The target was a putative transposase from Actinomycetes. Its site included a helix with exposed alanines and leucines and the edge of a neighbouring β-strand.

Target sequence: MAAIWAGIDAGKTHHHCVVIDESGRRLLSRRVANDEPELTELLADVLALGDGVTWAIDLADGGAALAIAILLNQDQPVHYISGRAVHRASEGYRGEGKTDAKDAAVIADQLRVRRDLHPLRGGDDRRHRPDLQPAGHRARRGH

Starting minibinder, 65 residues: MKFRLTIRKEKDGKYYMYLEPVKAKGYLSVPSESLEEIRRIASDLTREFRRHGFTVLVQEELDLN

Structure prediction before any mutation:
Amino acid sequence: MAAIWAGIDAGKTHHHCVVIDESGRRLLSRRVANDEPELTELLADVLALGDGVTWAIDLADGGAALAIAILLNQDQPVHYISGRAVHRASEGYRGEGKTDAKDAAVIADQLRVRRDLHPLRGGDDRRHRPDLQPAGHRARRGH
Amino acid sequence: MKFRLTIRKEKDGKYYMYLEPVKAKGYLSVPSESLEEIRRIASDLTREFRRHGFTVLVQEELDLN
Repeated sequence: MAAIWAGIDAGKTHHHCVVIDESGRRLLSRRVANDEPELTELLADVLALGDGVTWAIDLADGGAALAIAILLNQDQPVHYISGRAVHRASEGYRGEGKTDAKDAAVIADQLRVRRDLHPLRGGDDRRHRPDLQPAGHRARRGH
Repeated sequence: MKFRLTIRKEKDGKYYMYLEPVKAKGYLSVPSESLEEIRRIASDLTREFRRHGFTVLVQEELDLN
């Protein structure tokens, strides 16, 4: 199963999720209601697309709370991305028609690329996160 | 659902909010240069989590002496 990246452009009533593969090809683009049944269905469909989903979400106004809760309780690592990082990254994307889908796609692609742009977090910064988790548990990196 | 939210200053000089469920392996980390911003994000997220009926145990591991 290939690694995939899921970006969520969070809203108060609806979200937009885009999933991309290693080449940046869009595997899924879906608008979902901000409620537990639709978010749970989205998660199941995304997990079926690949084995090793990395999620990114914008926390701009708290609309993402339910999505975050569901993802975390399904063992998903979730990364924060700021609206400024999304805006900066979006300047490199042209030809996108819809704003919500573009924002979600930018979020996903920034997550895929940002791991290469911030290697300094691969070291000791992850060590303290194992202290926050049950014994015998190490999420993808402790550093 | 039950979560632990931790605010901590790390070696890079930044403040981090860590959010993790008690009985699962997911996590979220949020960095900021501003403790005030991190506390605001944590407060807002905690409020929204509790509005959904989730329990959030909040702790600060900061040197504020």

All structures and binding outcomes here were computed, and none was measured.

At the start, binder Phe3, Leu19, Pro21, Leu28 and Phe49 covered the target helix between Ala65 and Leu72. The backbones of binder Gly26 and Tyr27 hydrogen-bonded to target Leu72 and Val78, respectively. Each replacement was made in the parent sequence, meaning the best binder design up to that point.

Alanine in place of Arg8, proline in place of Tyr18 and methionine in place of Lys25 gave a far poorer predicted binder. Tyr18 had rested against target His128 and Arg129, and Lys25 against target Asp75, but the mutant could not be placed reliably. Proline lacks a backbone NH and may have broken the binder's second strand.

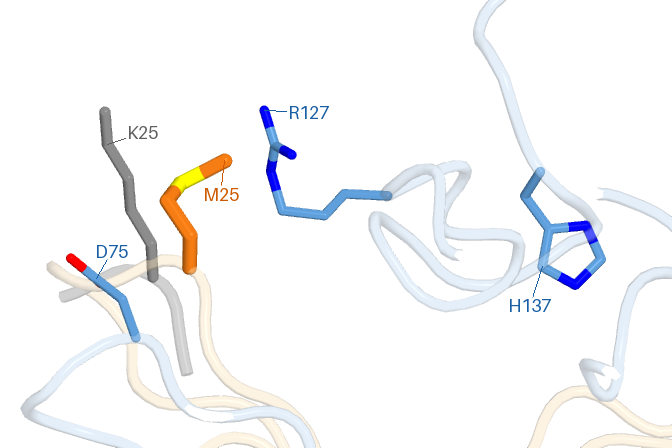
Methionine in place of Lys25 near target Asp75, Arg127 and His137, with the old side chain gray, the new one orange and target residues blue. In every panel, a dashed line is a polar contact in that particular model; a bond that most other predictions lack is treated as absent in the text.

With glutamate in place of both Gly26 and Ser29, the mutant was expected to be a weaker binder. Glu26 lay against target Asp75, Gln76 and Pro77 but lacked glycine's backbone bond to target Leu72, while Glu29 only grazed the surface. The binder shifted, perhaps because this turn had little room for a side chain.

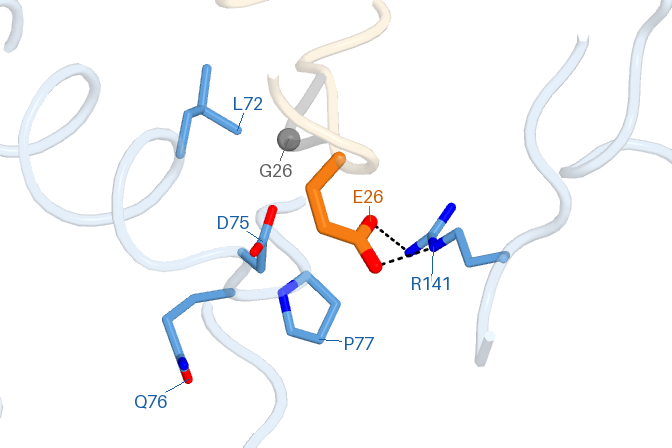
Glutamate in place of Gly26, with target Leu72, Asp75, Gln76 and Pro77.

Lysine in place of Ala24 and leucine in place of Glu48 made binding less likely, by the model. Lys24 still met target Asn73, and Leu48 reached target Gly62. Strand pairing increased, but binder Gly26 lost its backbone bond and binder Phe54 left target Leu66, losses that may have outweighed the gains.

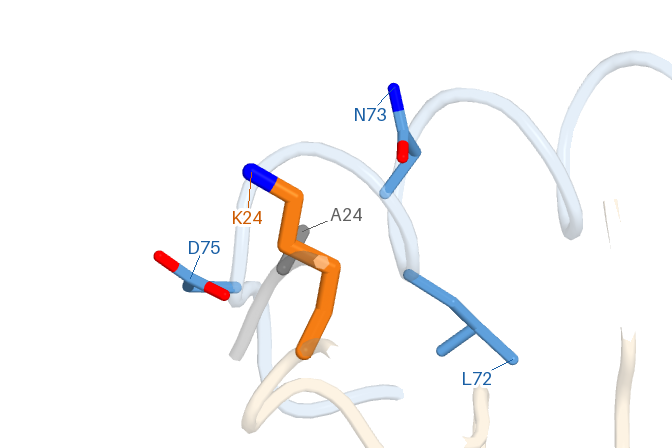
Lysine in place of Ala24, beside target Leu72, Asn73 and Asp75.

Leucine in place of Val22 and serine in place of Lys25 left predicted binding about the same, and the parent sequence was kept. Position 22 made no lasting contact either way. Ser25 preserved the backbone bond to target Asp75 and exchanged lysine's packing for a hydrogen bond, apparently an even trade.

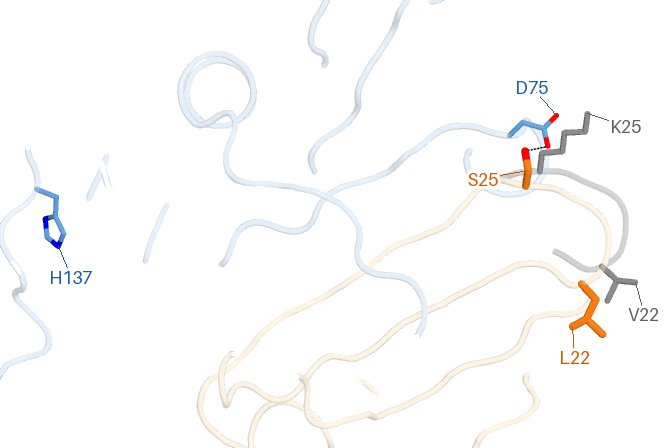
Serine in place of Lys25 and leucine in place of Val22, with target Asp75 and His137.

A mutant with alanine in place of both Arg8 and Lys11, plus leucine in place of Ala24, was a poorer predicted binder. Neither alanine engaged the target. Leu24 touched target Asp75 as well as Asn73, but binder Gly26 again lost its backbone bond. Bulk at position 24 may have displaced the loop.

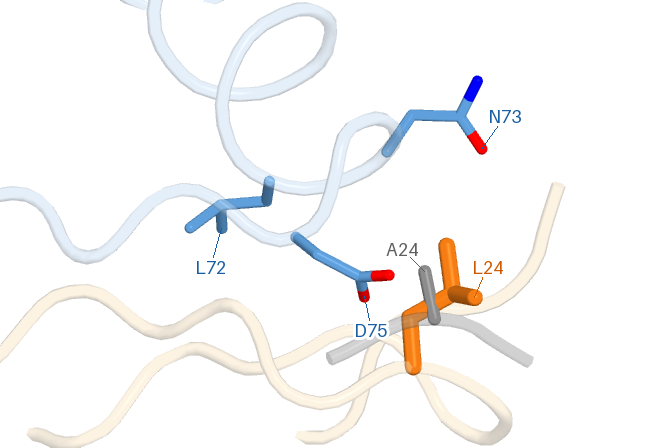
Leucine in place of Ala24 near target Leu72, Asn73 and Asp75, with the old binder overlaid on the new pose.

Threonine in place of Pro21 and glutamine in place of His52 were expected to weaken binding. Thr21 still contacted target Leu72, whereas Gln52 only brushed target Leu66, where histidine had packed. The backbone bond from binder Gly26 also disappeared, so the rigid proline may have helped position that loop.

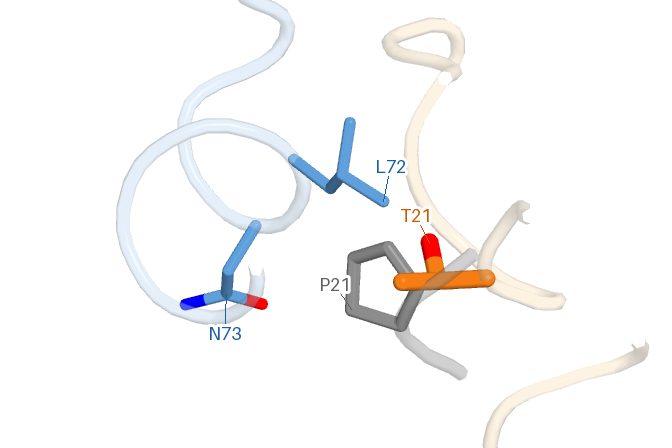
Threonine in place of Pro21, next to target Leu72 and Asn73.

With arginine in place of Tyr27, glycine in place of Pro31 and proline in place of Phe49, the mutant was far less likely to bind, by the model. No dependable complex emerged. Tyr27 had covered target Pro77, and Phe49 target Ala65, Ile68 and Ala69. Both rings were gone, and proline probably also distorted the binder's helix.

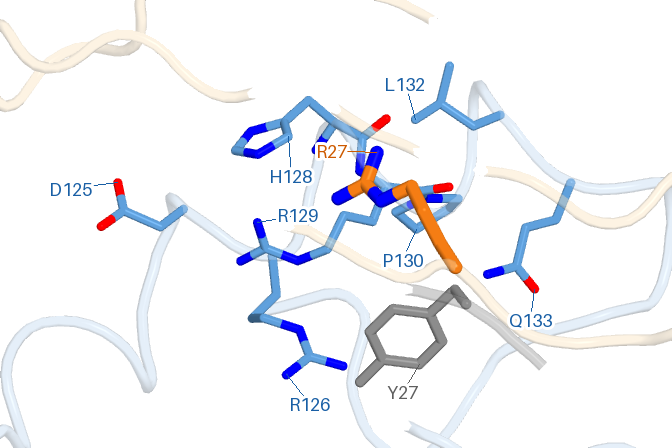
Arginine in place of Tyr27, overlaid on the earlier pose, with target Arg126, His128 and Arg129.

Tyrosine in place of Phe3 and glutamate in place of Gln59 produced a better predicted binder, which became the parent sequence. Tyr3 kept the ring's packing on target Ala69 and Leu72 and added a hydrogen bond to target Asn73, suiting a nonpolar patch with a polar rim. Backbone pairing also grew along target Gln76 and Val78, although packing on target Leu66 loosened. Glu59 had no stable partner here, making Tyr3 the likelier contributor, though it was not tested alone.

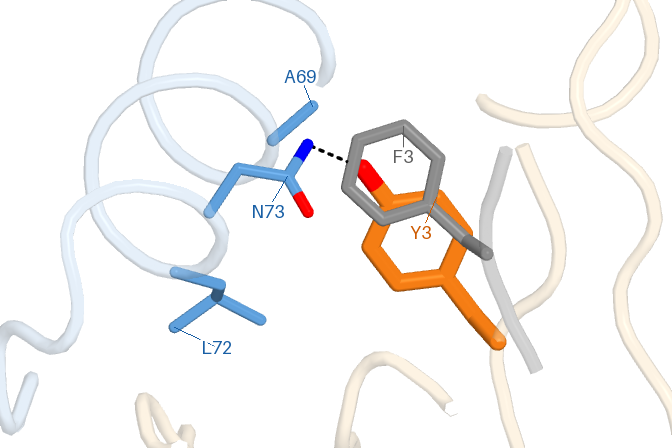
Tyrosine in place of Phe3, with target Ala69, Leu72 and Asn73.

Glycine in place of Tyr27 and phenylalanine in place of Ser29 yielded a poorer predicted binder. Gly27 lost the packing on target Pro77 and the backbone bond to target Gln76, and Phe29 no longer paired with target Val78 and Tyr80. Flexible glycine plausibly loosened the strand.

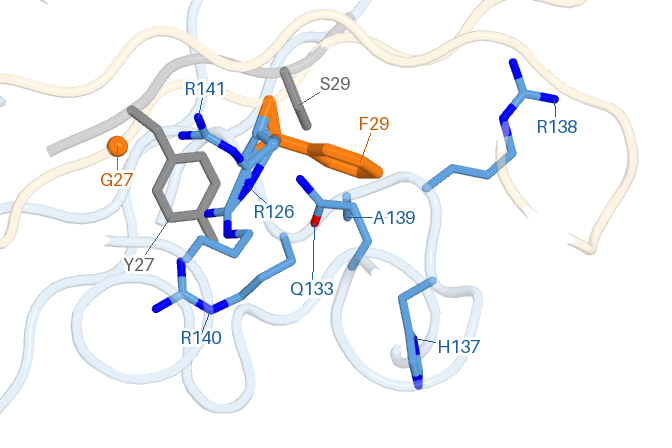
Glycine in place of Tyr27 and phenylalanine in place of Ser29, with target Arg126, Gln133 and His137.

Alanine in place of Tyr3, glutamine in place of Glu10 and tyrosine in place of Phe49 made the mutant much less likely to bind, by the model. Ala3 lost all of tyrosine's contacts, and Gln10 made none. Tyr49 hydrogen-bonded to the backbone of target Ala65 but left Ile68 and Ala69, suggesting that the hydrophobic cover over the target helix had come apart.

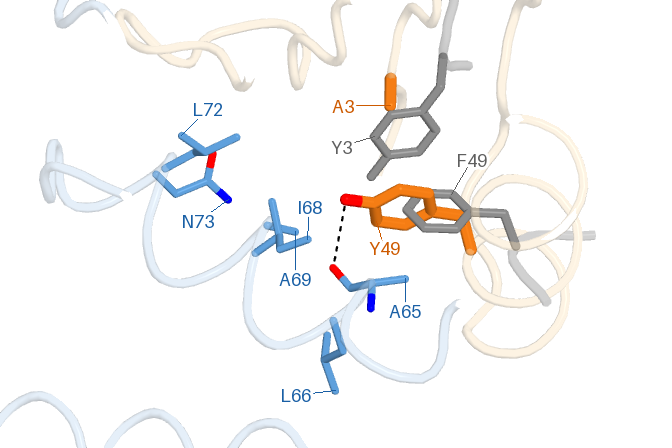
Tyrosine in place of Phe49 and alanine in place of Tyr3, along target Ala65, Ile68, Ala69 and Leu72.

With tyrosine in place of Glu10 and leucine in place of both Glu20 and His52, the mutant was expected to be a stronger binder, and all three replacements entered the parent sequence. The old residues had made little or no contact. Now Tyr10 packed against target His118 and hydrogen-bonded to target Asp124, while Leu20 met target Leu120 and Leu52 covered target Ala65 and Leu66. Binder Tyr16 and Tyr18 also reached target His118. The gain probably reflected this broader interface, with no one replacement isolated as its cause.

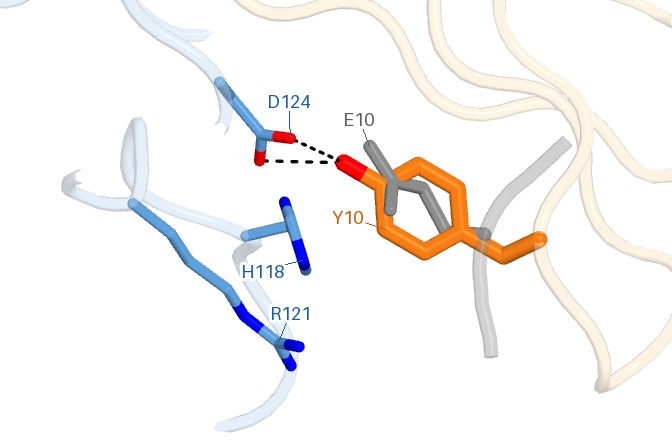
Tyrosine in place of Glu10 near target His118, Arg121 and Asp124, with the old binder overlaid on the new pose.

Glycine in place of Pro21, histidine in place of Gly53 and aspartate in place of Glu59 gave a much poorer predicted binder. Gly21 scarcely reached target Leu72, and the shorter Asp59 lost a salt bridge that Glu59 had by then formed with target Arg126. Position 53 stayed off the target, though losing a loop glycine could have strained the fold.

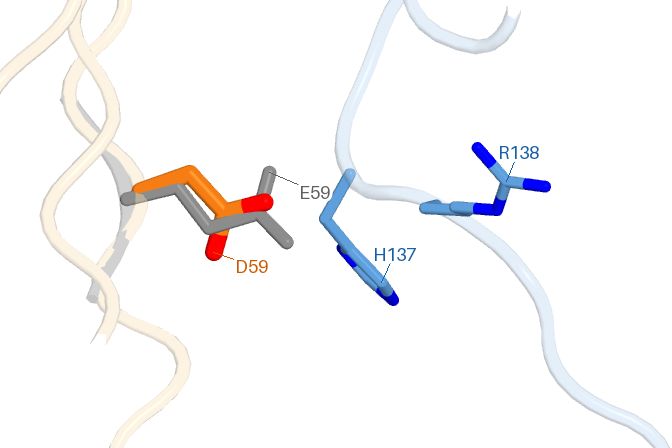
Aspartate in place of Glu59 near target His137 and Arg138, with the old binder overlaid on the new pose.

Serine in place of Lys25, tyrosine in place of Glu33 and alanine in place of Arg47 left the mutant about as likely to bind, by the model, and were not adopted. Ser25 again hydrogen-bonded to target Asp75, and the other positions lay outside the interface. Several contacts with target His118 disappeared without evident cost.

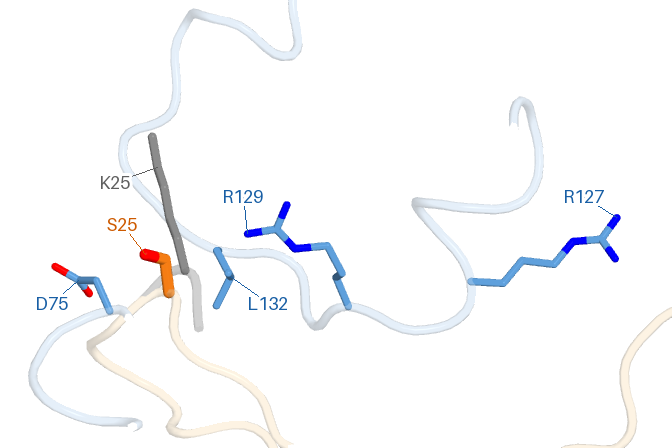
Serine in place of Lys25, with target Asp75, Arg127 and Arg129.

Serine in place of Lys25 and tyrosine in place of Glu33, with Arg47 retained, also gave a comparable predicted binder, so the parent sequence stood. Ser25 bonded to target Asp75 as before, and Tyr33 found no partner. The comparison suggested that binder Arg47 mattered little.

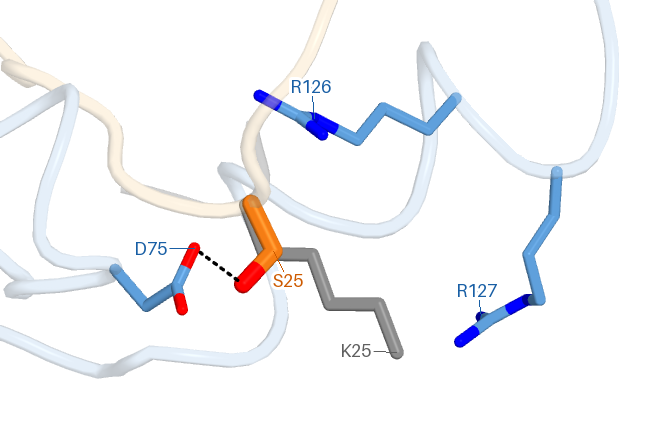
Serine in place of Lys25, with target Asp75, Arg126 and Arg127.

A mutant carrying glutamate in place of Ala24, phenylalanine in place of Tyr27 and valine in place of Leu28 was expected to be a far weaker binder. Its placement was too uncertain to read contacts. Phenylalanine lacked the hydroxyl that had bonded to the backbone of target Leu120, and valine may have underfilled the space among target Ile68, Leu72, Val78 and His79. Added bulk at position 24 could also have contributed.

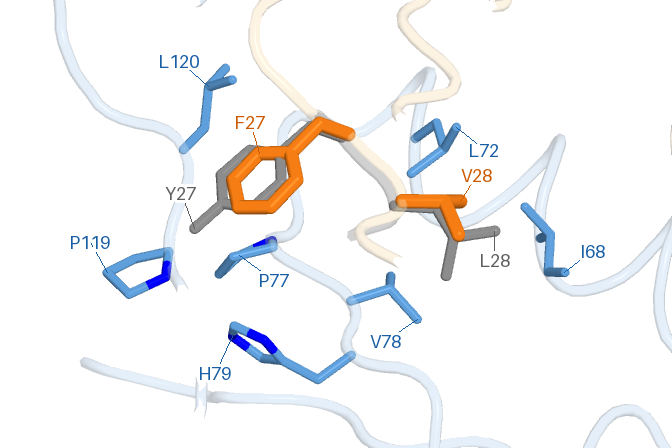
Phenylalanine in place of Tyr27 and valine in place of Leu28, overlaid on the earlier pose, with target Ile68, Leu72, Pro77, Val78 and Leu120.

Aspartate in place of Glu61 and asparagine in place of Asp63 made little difference to predicted binding and were not carried forward. Asp61 gave up salt bridges to target Arg126 and Arg129, and position 63 remained out of contact. Those bridges seemed dispensable, as charge pairs exposed to water often are.

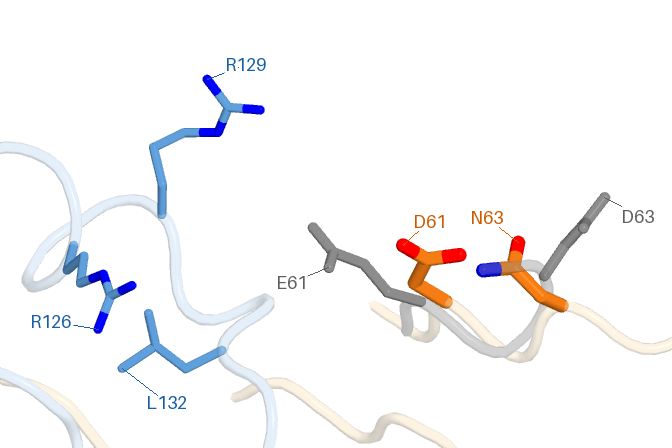
Aspartate in place of Glu61 and asparagine in place of Asp63, with target Arg126, Arg129 and Leu132.

With methionine in place of Pro21, tyrosine in place of Ser29 and glutamine in place of Glu48, the mutant was expected to bind about as well as the parent sequence, which was retained. Met21 held on to target Leu72, and Gln48 settled against target Ala65. Tyr29 kept its strand pairing and added packing on target Leu117, His118 and Pro119. Binder Met1 and Tyr3 lost their interactions with target Asn73, perhaps offsetting those gains.

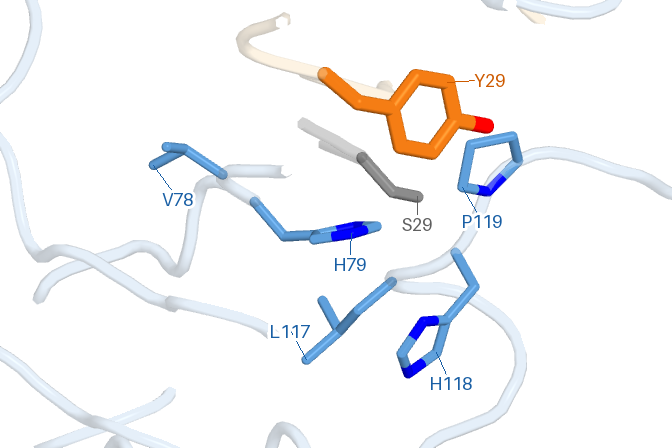
Tyrosine in place of Ser29, with target Val78, His79, Leu117, His118 and Pro119.

The best design overall carried the replacements Tyr3, Tyr10, Leu20, Leu52 and Glu59. It was a far better predicted binder than the start, with a confidently modelled interface.

Final sequence: MKYRLTIRKYKDGKYYMYLLPVKAKGYLSVPSESLEEIRRIASDLTREFRRLGFTVLVEEELDLN

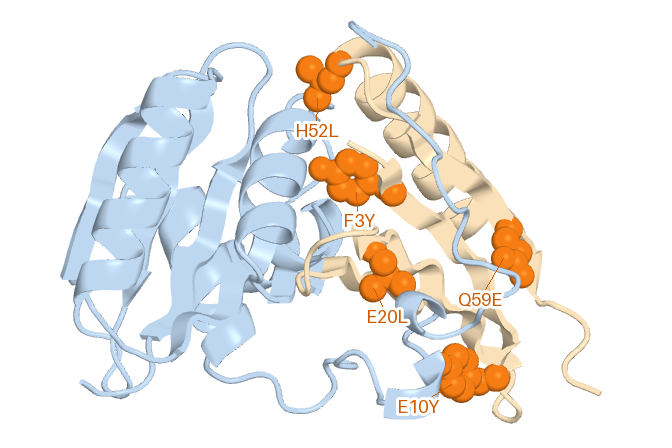
The final complex, with the target pale blue, the binder pale orange and side chains that differ from the start as orange spheres.

The predictions favored hydrophobic cover over the target helix from binder Leu19, Pro21, Leu28, Phe49 and Leu52, with Tyr3 supplying both a ring and a hydrogen bond to target Asn73. They favored a binder strand at positions 27 to 29 paired with the target's strand edge, with tyrosine at 27 and small residues at 24 and 26. Binder tyrosines at 10, 16 and 18 and leucine at 20 suited the patch formed by target His118, Leu120 and Asp124, and binder Glu59 complemented target Arg126.

Binder positions 22, 25, 33, 47, 61 and 63 tolerated some change, and position 29 accepted tyrosine. The disfavored mutants put proline into a strand or helix, added bulk at 24 or 26, or stripped packing from 3, 21, 27, 28 or 49. Because replacements came in groups, each of these preferences remained an inference.